Target, U2 small nuclear ribonucleoprotein B-like protein: MKGTYVERPKLPRSDEPKKKKKEKRMIPTNAVNAAGIPHSALAEQPPNNILFLTNLPPETTAPMVQVLFTQFSGFKEARLVPGRHDIAFVEFETEYQAGMAKDSLQGFKISPTNSIKITYAKK

Starting nanobody: QVQLQESGGGLVQPGGSLRLSCAASGSISSADGAGWYRQAPGKQREPVAISSRRYPTEYAEPVKGRFTISRDNAQNKVYLQMNSLKPEDTAVYYCWLLFISQREASWGQGTQVTVSS

Modelled complex:
């Protein structure tokens, strides 16, 4: 019996702009990682204590991001990337706290032309 | 949308003082943060003074002890008192307000401060 059953590697999660995971998640899973209701499951990263901010205007500075996020429990640090003024990272003590800030500030209009896009950082 | 307009800039000698004013078109009593930034020619905009409702006011190191941010909620104004001015304080100064519940920040158009003898 030589047939080698090639188990598909992971699955094609890349085609998940829709409520992916639903079918595989119908079964009770270890969804304690908040996989239950990802609002925009379209290519979002899983929860992380570090947030990734994009669409920042050129005048963005680390203190400005800091003032915005220090209003939320668990804020630790905001960092801009040298050479890139359009992105920043914001670290929290826990991923739950990061998620609360992400949901609260999603689309925050930091300038007349820019609304912040917030996602979880990869890692 | 709250609109902001700065005033009070101008030419001043080293050692002099200026008071910048930032007039808001609406109420600032709900603002969670207020600040002043500056941008010198050829440089990036940098924070000068940042006030927030929940945390101590922060000043950039070069201006500590010389500059003071304040606000008047009744008149919807934010101020920057600048004393002992130096040539390196020459810049366009911008005010901004942060409104978390309204999910926006507002910036002014800037006012020029030139410190030169």
């Amino acid at each position: 019996m030589k047939g080698t059953y090639v188990e598909r590697p992971k699955l094609p999660r890349s085609d998940e702009p829709k409520k992916k995971k639903k079918e595989k998640r119908m079964i009770p899973t270890n969804a304690v990682n908040a996989a239950g209701i990802p609002h925009s499951a379209l290519a979002e990263q899983p929860p992380n204590n570090i947030l990734f901010l994009t669409n920042l205007p050129p005048e963005t500075t680390a203190p400005m991001v800091q003032v915005l996020f220090t209003q939320f429990s668990g804020f630790k640090e905001a960092r801009l990337v040298p050479g890139r003024h359009d992105i920043a990272f914001v670290e929290f003590e826990t991923e739950y706290q990061a998620g609360m800030a992400k949901d609260s500030l999603q689309g925050f209009k930091i300038s007349p032309t820019n609304s912040i896009k917030i996602t979880y950082a990869k890692k | 949308q709250v609109q902001l307009q700065e005033s009070g800039g101008g030419l001043v000698q080293p050692g002099g003082s200026l008071r910048l004013s930032c007039a808001a078109s609406g109420s600032i009593s709900s603002a969670d943060g207020a600040g002043w930034y500056r941008q010198a020619p050829g440089k990036q905009r940098e924070p000068v003074a940042i006030s927030s409702r929940r945390y101590p006011t922060e000043y950039a190191e070069p201006v500590k002890g010389r500059f003071t941010i304040s606000r008047d909620n009744a008149q919807n104004k934010v101020y920057l008192q600048m004393n002992s001015l130096k040539p390196e304080d020459t810049a366009v100064y911008y005010c901004w307000l942060l409104f978390i519940s309204q999910r926006e920040a507002s910036w002014g158009q800037g006012t020029q401060v030139t410190v030169s003898s």

Residues are numbered sequentially along each chain, without an antibody numbering scheme. Nothing here was measured; every structure and outcome was predicted.

The target site comprised a helical face from Pro63 to Gln71, a short helix ending at Leu105, a strand from Gly107 to Ser111, and adjoining loops. The nanobody's CDR2 lay against the helical face, CDR3 reached across to the strand, and framework residues touched the target's Glu59, Thr61 and Met64. Each step mutated the best binder so far, called the reference.

## Step 1: R103P

Arg103 in CDR3 hydrogen-bonded to the backbone of target Ser104 and Gln106, packed on Phe108 and paired backbone to backbone with Lys109. Carrying R103P, the binder was predicted to bind worse than the reference. No reliable pose emerged. Proline lacks a backbone NH and may have disrupted the strand pairing.

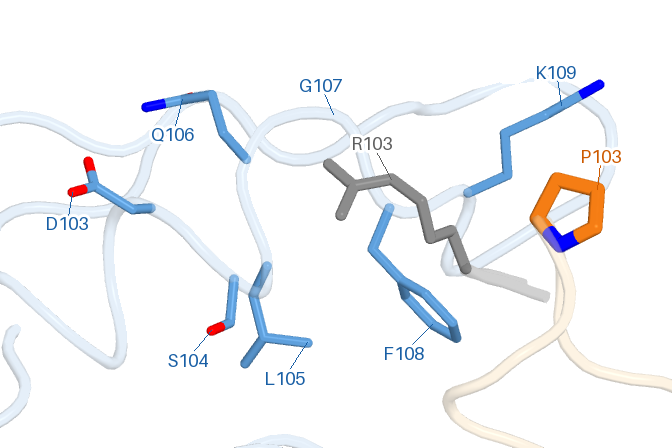
R103P near target Gln106, Phe108 and Lys109, with the old side chain gray, the new one orange and target residues blue. Each close-up shows one of several predicted models, with close polar atoms joined by dashes; only those that persist from model to model count as bonds in the text.

## Step 2: R103K

R103K gave the same strand-contacting position another long, positive side chain. With it, the binder was expected to bind more tightly, and it became the reference. Lysine kept the contacts with target Gln106, Phe108 and Lys109 but lost the bond to Ser104, so the contacts did not explain the gain.

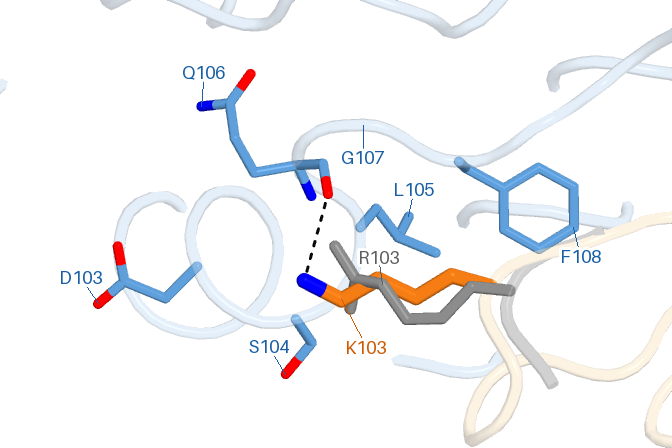
R103K beside target Ser104, Gln106 and Phe108.

## Step 3: W96D/K103Y/A105L

In CDR3, Trp96 packed on target Val67, Lys103 held the strand, and Ala105 paired with Lys109 while touching Phe108 and Ile110. Binding was modelled for W96D/K103Y/A105L, which hurt it badly. The variant could not be placed confidently. A charge against the hydrophobic helix or crowding at the strand could have been responsible.

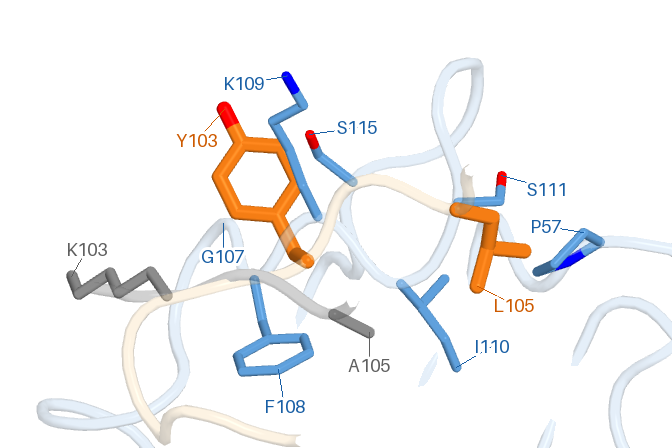
K103Y and A105L laid onto the earlier pose, near target Phe108, Lys109 and Ile110.

## Step 4: D32N

Asp32 in CDR1 only grazed target Gln71. The D32N variant's predicted binding outperformed the reference, which it replaced. Asparagine packed against Gln71, and its neutral amide, able to donate and accept hydrogen bonds, may have suited the glutamine in this setting.

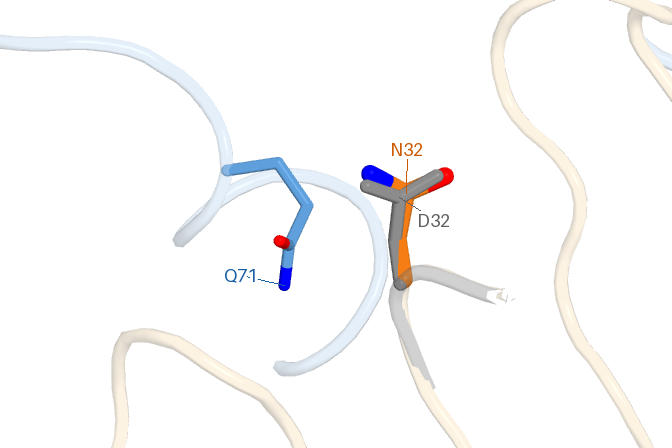
D32N at target Gln71, with the old binder laid onto the new pose.

## Step 5: I50V/Y55I

In CDR2, Ile50 packed on target Pro63 and Val67, while Tyr55 touched Thr70 and hydrogen-bonded to Gln66. The computed outcome of I50V/Y55I was a gain in binding, and both were carried forward. Val50 kept only Pro63, and Ile55 packed on Gln66 and Thr70 without the hydrogen bond. Binder Arg54 newly reached Thr70, so smaller side chains perhaps let the loop settle closer.

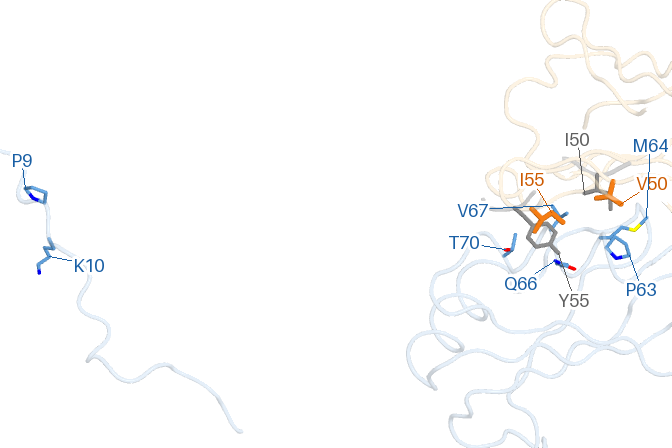
I50V and Y55I along target Pro63, Gln66, Val67 and Thr70.

## Step 6: N32A/G33N/S52N

Asn32 and Gly33 of CDR1 lay at the fringe of the target helix, and Ser52 of CDR2 packed on its Val67. Carrying N32A/G33N/S52N, the binder was predicted to bind far worse. All three new residues merely brushed the helix. Binder Val50 shifted from Pro63 to Val67, Trp96 gained Val67, and contacts with Thr61 and Thr70 disappeared, suggesting that the added bulk displaced the binder.

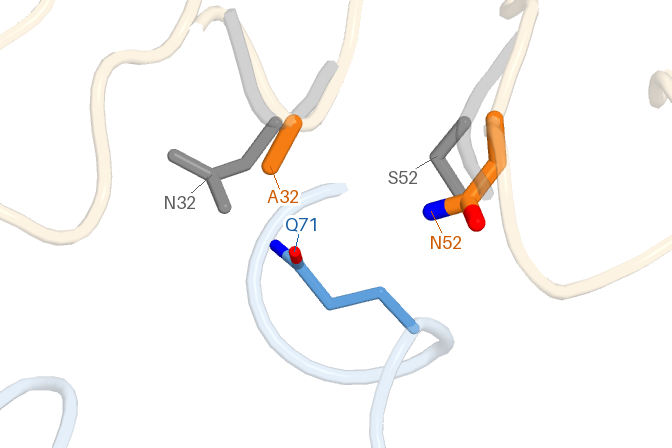
S52N and N32A near target Gln71, with the old binder laid onto the new pose.

## Step 7: S52I/R54S

Ser52 sat on target Val67, while Arg54 packed on Thr70 and Gln71 and bonded to the Thr70 backbone. With S52I/R54S, the binder was expected to bind much less tightly. No dependable pose was found. Isoleucine may have been too large, serine too short, or both.

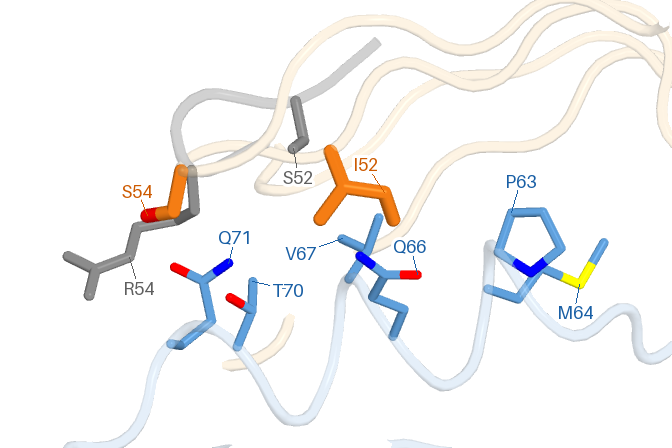
S52I and R54S laid onto the earlier pose, near target Val67, Thr70 and Gln71.

## Step 8: L98P

Leu98 in CDR3 packed on the target's hydrophobic patch of Met64, Val67, Leu68 and Phe108. Binding was modelled for L98P, which neither helped nor hurt, so the reference stayed. Proline made only glancing contact, but binder Ala105 gained packing on Phe108, possibly compensating.

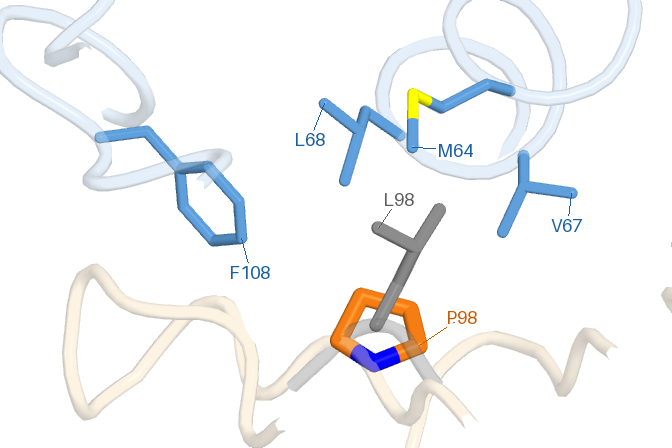
L98P facing target Met64, Val67, Leu68 and Phe108.

## Step 9: R54K

Arg54 lay on target Thr70 and Gln71, with a hydrogen bond to the Thr70 backbone. The R54K variant's predicted binding paralleled the reference, and arginine stayed. Lysine retained only the Gln71 packing, suggesting that the bond was dispensable.

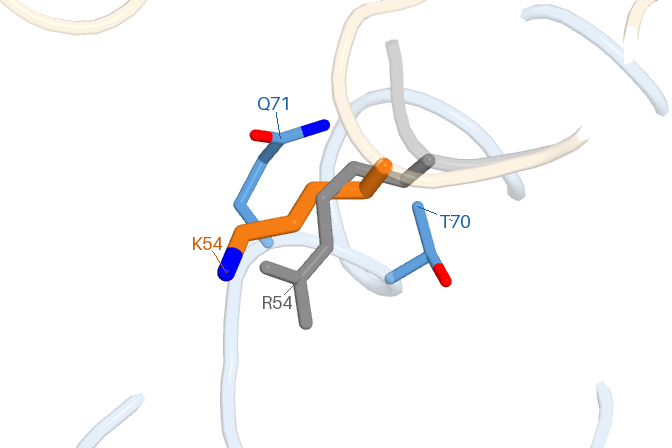
R54K beside target Thr70 and Gln71.

## Step 10: I55T

Ile55 packed on target Gln66 and Thr70. The computed outcome of I55T was no real change in binding, and it was not kept. Threonine, also branched but more polar, touched only Thr70, which apparently sufficed at this polar edge.

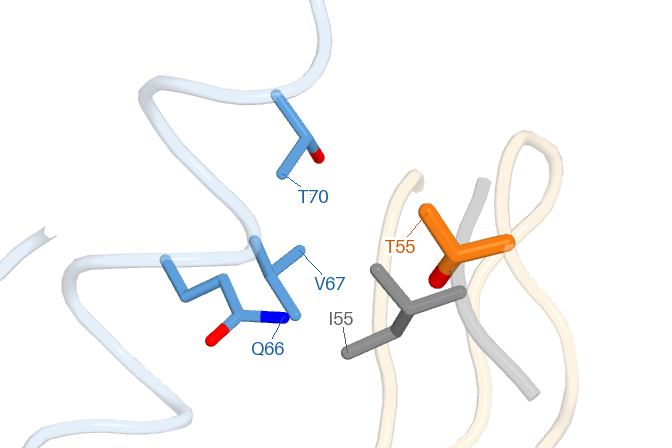
I55T beside target Gln66 and Thr70.

## Step 11: G33L

Gly33 scarcely touched target Val67. Carrying G33L, the binder was predicted to bind far worse. Leucine packed on Met64 and Val67, and binder Glu58 and Trp107 gained contacts too. However, Lys103 and Ala105 lost their hydrogen bonds to target Gln106 and Lys109. Bulk at the helix probably levered CDR3 out of its strand pairing.

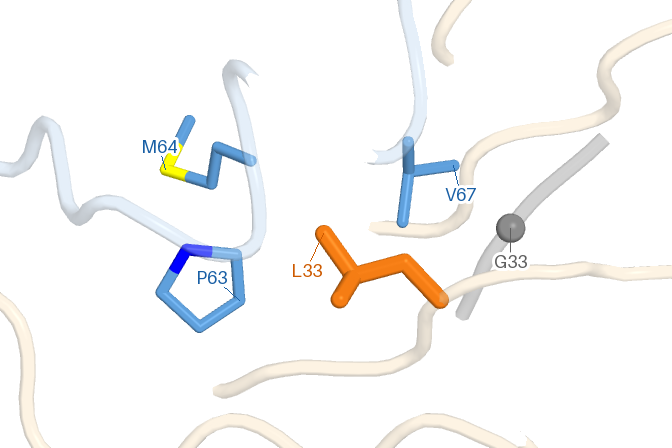
G33L against target Met64 and Val67.

## Step 12: V50I/L98P/Q102R

Val50 touched target Pro63, Leu98 covered the hydrophobic patch, and Gln102 in CDR3 had no stable contact. With V50I/L98P/Q102R, the binder was expected to bind more tightly, and it became the reference.

Ile50 stayed on Pro63, Pro98 skimmed the patch, and Arg102 found no steady partner. Binder Arg54 gained a hydrogen bond to Gln71 and Ala105 packed on Phe108, while contacts from Arg45 to Glu59 and Ile55 to Gln66 lapsed. L98P alone had been neutral, and the gain could not be assigned to one mutation.

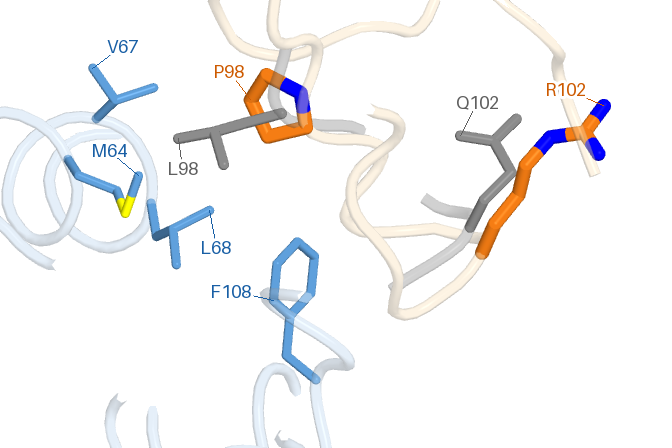
L98P and Q102R, with target Met64, Val67, Leu68 and Phe108.

## Step 13: P98M/I100M

Pro98 lightly touched the patch, and Ile100 in CDR3 nestled among target Leu68, Gln71, Phe72 and Leu105. Binding was modelled for P98M/I100M, which hurt it. Met98 packed on Val67, Leu68 and Phe108 and Met100 kept the same partners, but binder Ala105 lost Phe108. Two flexible side chains may have cost more to order than their packing returned.

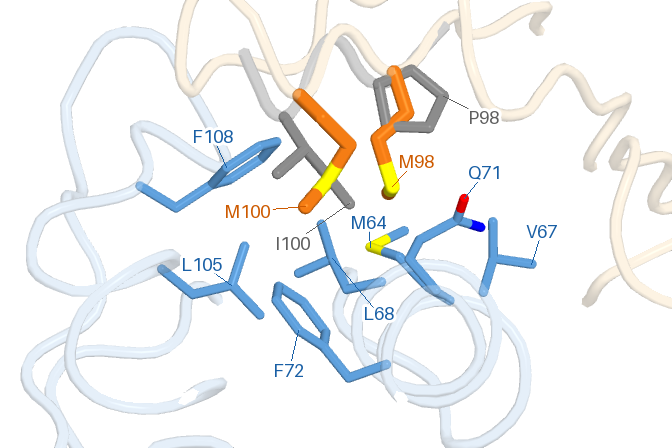
P98M and I100M among target Val67, Leu68, Phe72, Leu105 and Phe108.

## Step 14: N32D

Asn32 now packed on target Gln71 and hydrogen-bonded to it, including through backbone atoms. The N32D variant's predicted binding matched the reference, which was retained. Aspartate lost the bonds and hardly reached Gln71, so asparagine's earlier advantage seemed to depend on the surrounding design.

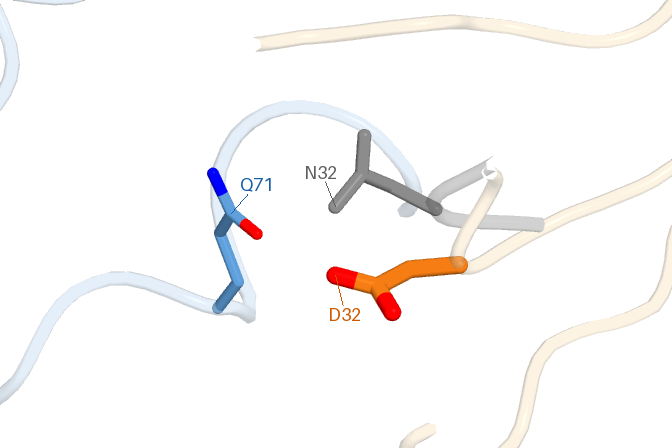
N32D beside target Gln71.

## Step 15: N32R/G33P/K103L

Asn32 bonded to target Gln71, Gly33 grazed Val67, and Lys103 bonded to Gln106 and Lys109. The computed outcome of N32R/G33P/K103L was a large loss of binding. Arg32 only brushed Gln71, and Pro33 pressed on Val67. Leu103 kept the Lys109 pairing but traded the Gln106 bond for packing on Leu105 and Phe108. Binder Arg54 switched its bond from Gln71 to Thr70, and Trp107 lost its bond to Ile110. The new packing apparently could not replace these polar contacts.

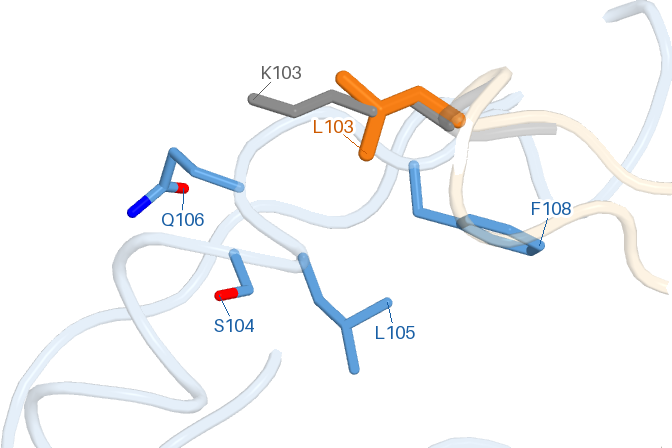
K103L near target Leu105, Gln106 and Phe108, with the old binder laid onto the new pose.

## Step 16: I50N/S52M/A105V

Ile50 rested on target Pro63, Ser52 on Val67, and Ala105 against the strand. Carrying I50N/S52M/A105V, the binder was predicted to bind far worse. Val105 preserved the strand contacts, but Asn50 left Pro63 and Met52 extended to Gln71. Binder Arg54 and Ile55 both lost Thr70, and Arg54 its Gln71 bond, pointing to a dislodged CDR2 as the likely cause.

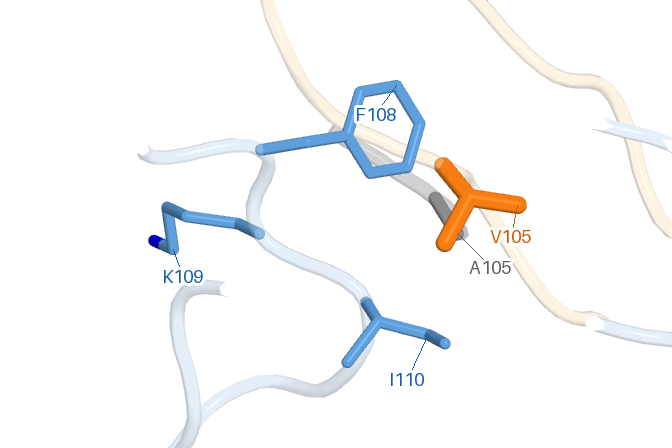
A105V against target Phe108, Lys109 and Ile110.

## Step 17: I55D/E104G/A105L

Ile55 packed on target Thr70, Glu104 skirted Phe108 and Lys109, and Ala105 paired with the strand. With I55D/E104G/A105L, the binder was expected to bind much less tightly. Its pose was too uncertain to interpret. Glycine might have loosened CDR3 and leucine crowded the strand, though no mutation here was tested alone.

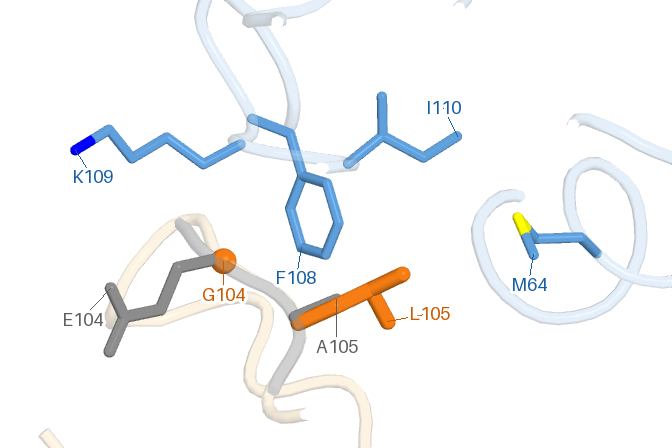
A105L and E104G near target Phe108, Lys109 and Ile110.

## Step 18: R54K/I55F/P98L

Arg54 touched target Thr70 and bonded to Gln71, Ile55 packed on Thr70, and Pro98 skimmed the patch. Binding was modelled for R54K/I55F/P98L, which hurt it severely. Lys54 nearly lost contact, Phe55 kept Thr70, and Leu98 packed on Val67, Leu68 and Phe108. Lys54 and Leu98 had each been tolerated earlier, so phenylalanine or the combination may have unsettled CDR2.

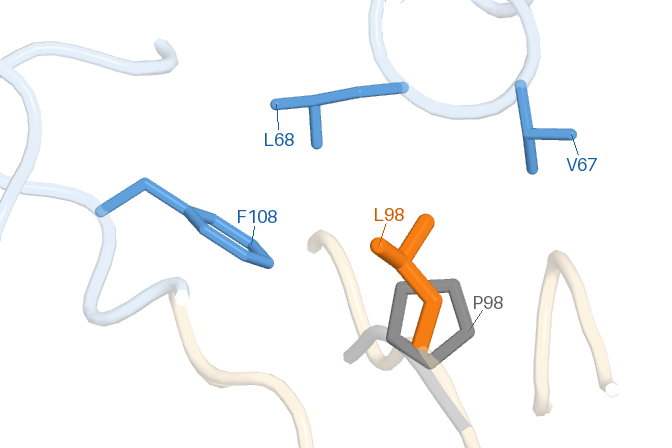
P98L facing target Val67, Leu68 and Phe108.

## Step 19: I100V

Ile100 occupied the pocket formed by target Leu68, Gln71, Phe72 and Leu105. The I100V variant's predicted binding paralleled the reference, and isoleucine stayed. Valine reached all the same residues, which probably sufficed, although binder Asn32 lost its packing on Gln71 and Arg54 its bond to it.

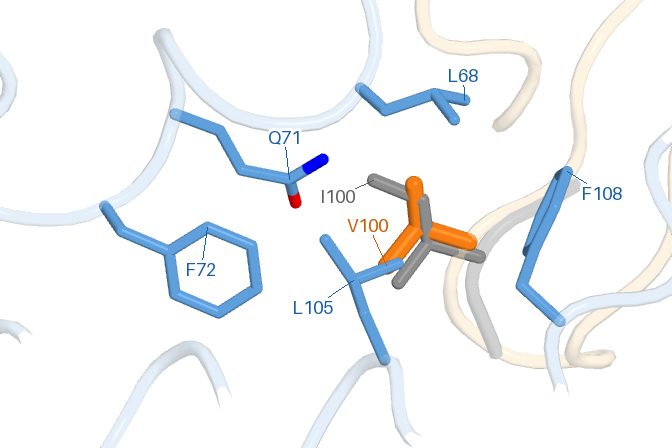
I100V among target Leu68, Gln71, Phe72 and Leu105.

## The final design and what the target favored

The best design came from step 12 and carried D32N/Y55I/L98P/Q102R/R103K, with position 50 back at isoleucine. It was predicted to bind far better than the starting nanobody, with moderate confidence in the modelled interface.

Final nanobody: QVQLQESGGGLVQPGGSLRLSCAASGSISSANGAGWYRQAPGKQREPVAISSRRIPTEYAEPVKGRFTISRDNAQNKVYLQMNSLKPEDTAVYYCWLPFISRKEASWGQGTQVTVSS

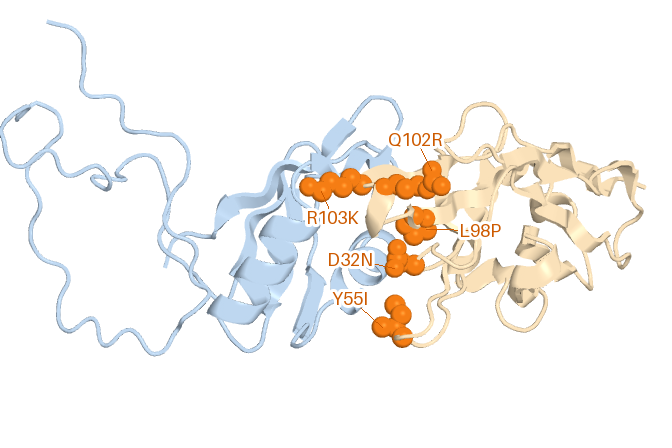
The final complex, with the target pale blue, the binder pale orange and side chains that differ from the start as orange spheres.

The predictions favored a binder that held the target's helix and strand together. At the strand, binder positions 103 and 105 paired with the Lys109 backbone, with lysine preferred at 103, bonding to Gln106, and a small alanine retained at 105. On the hydrophobic surface, the favored binder placed Trp96 over Met64 and Val67, isoleucine or valine at 100 by Leu68 and Phe72, and an aliphatic residue at 50 on Pro63. Position 98 could be proline or leucine, depending on context. Around target Thr70 and Gln71, the predictions favored asparagine or aspartate at 32, a long basic residue at 54 and a compact branched one at 55.

They argued against proline at binder position 103 and against enlarging Gly33, which faced target Val67. Larger residues at 52 and leucine at 105 also warranted caution, though they were seen only alongside other mutations. Extra hydrophobic contact was disfavored when it came at the expense of the strand's backbone hydrogen bonds.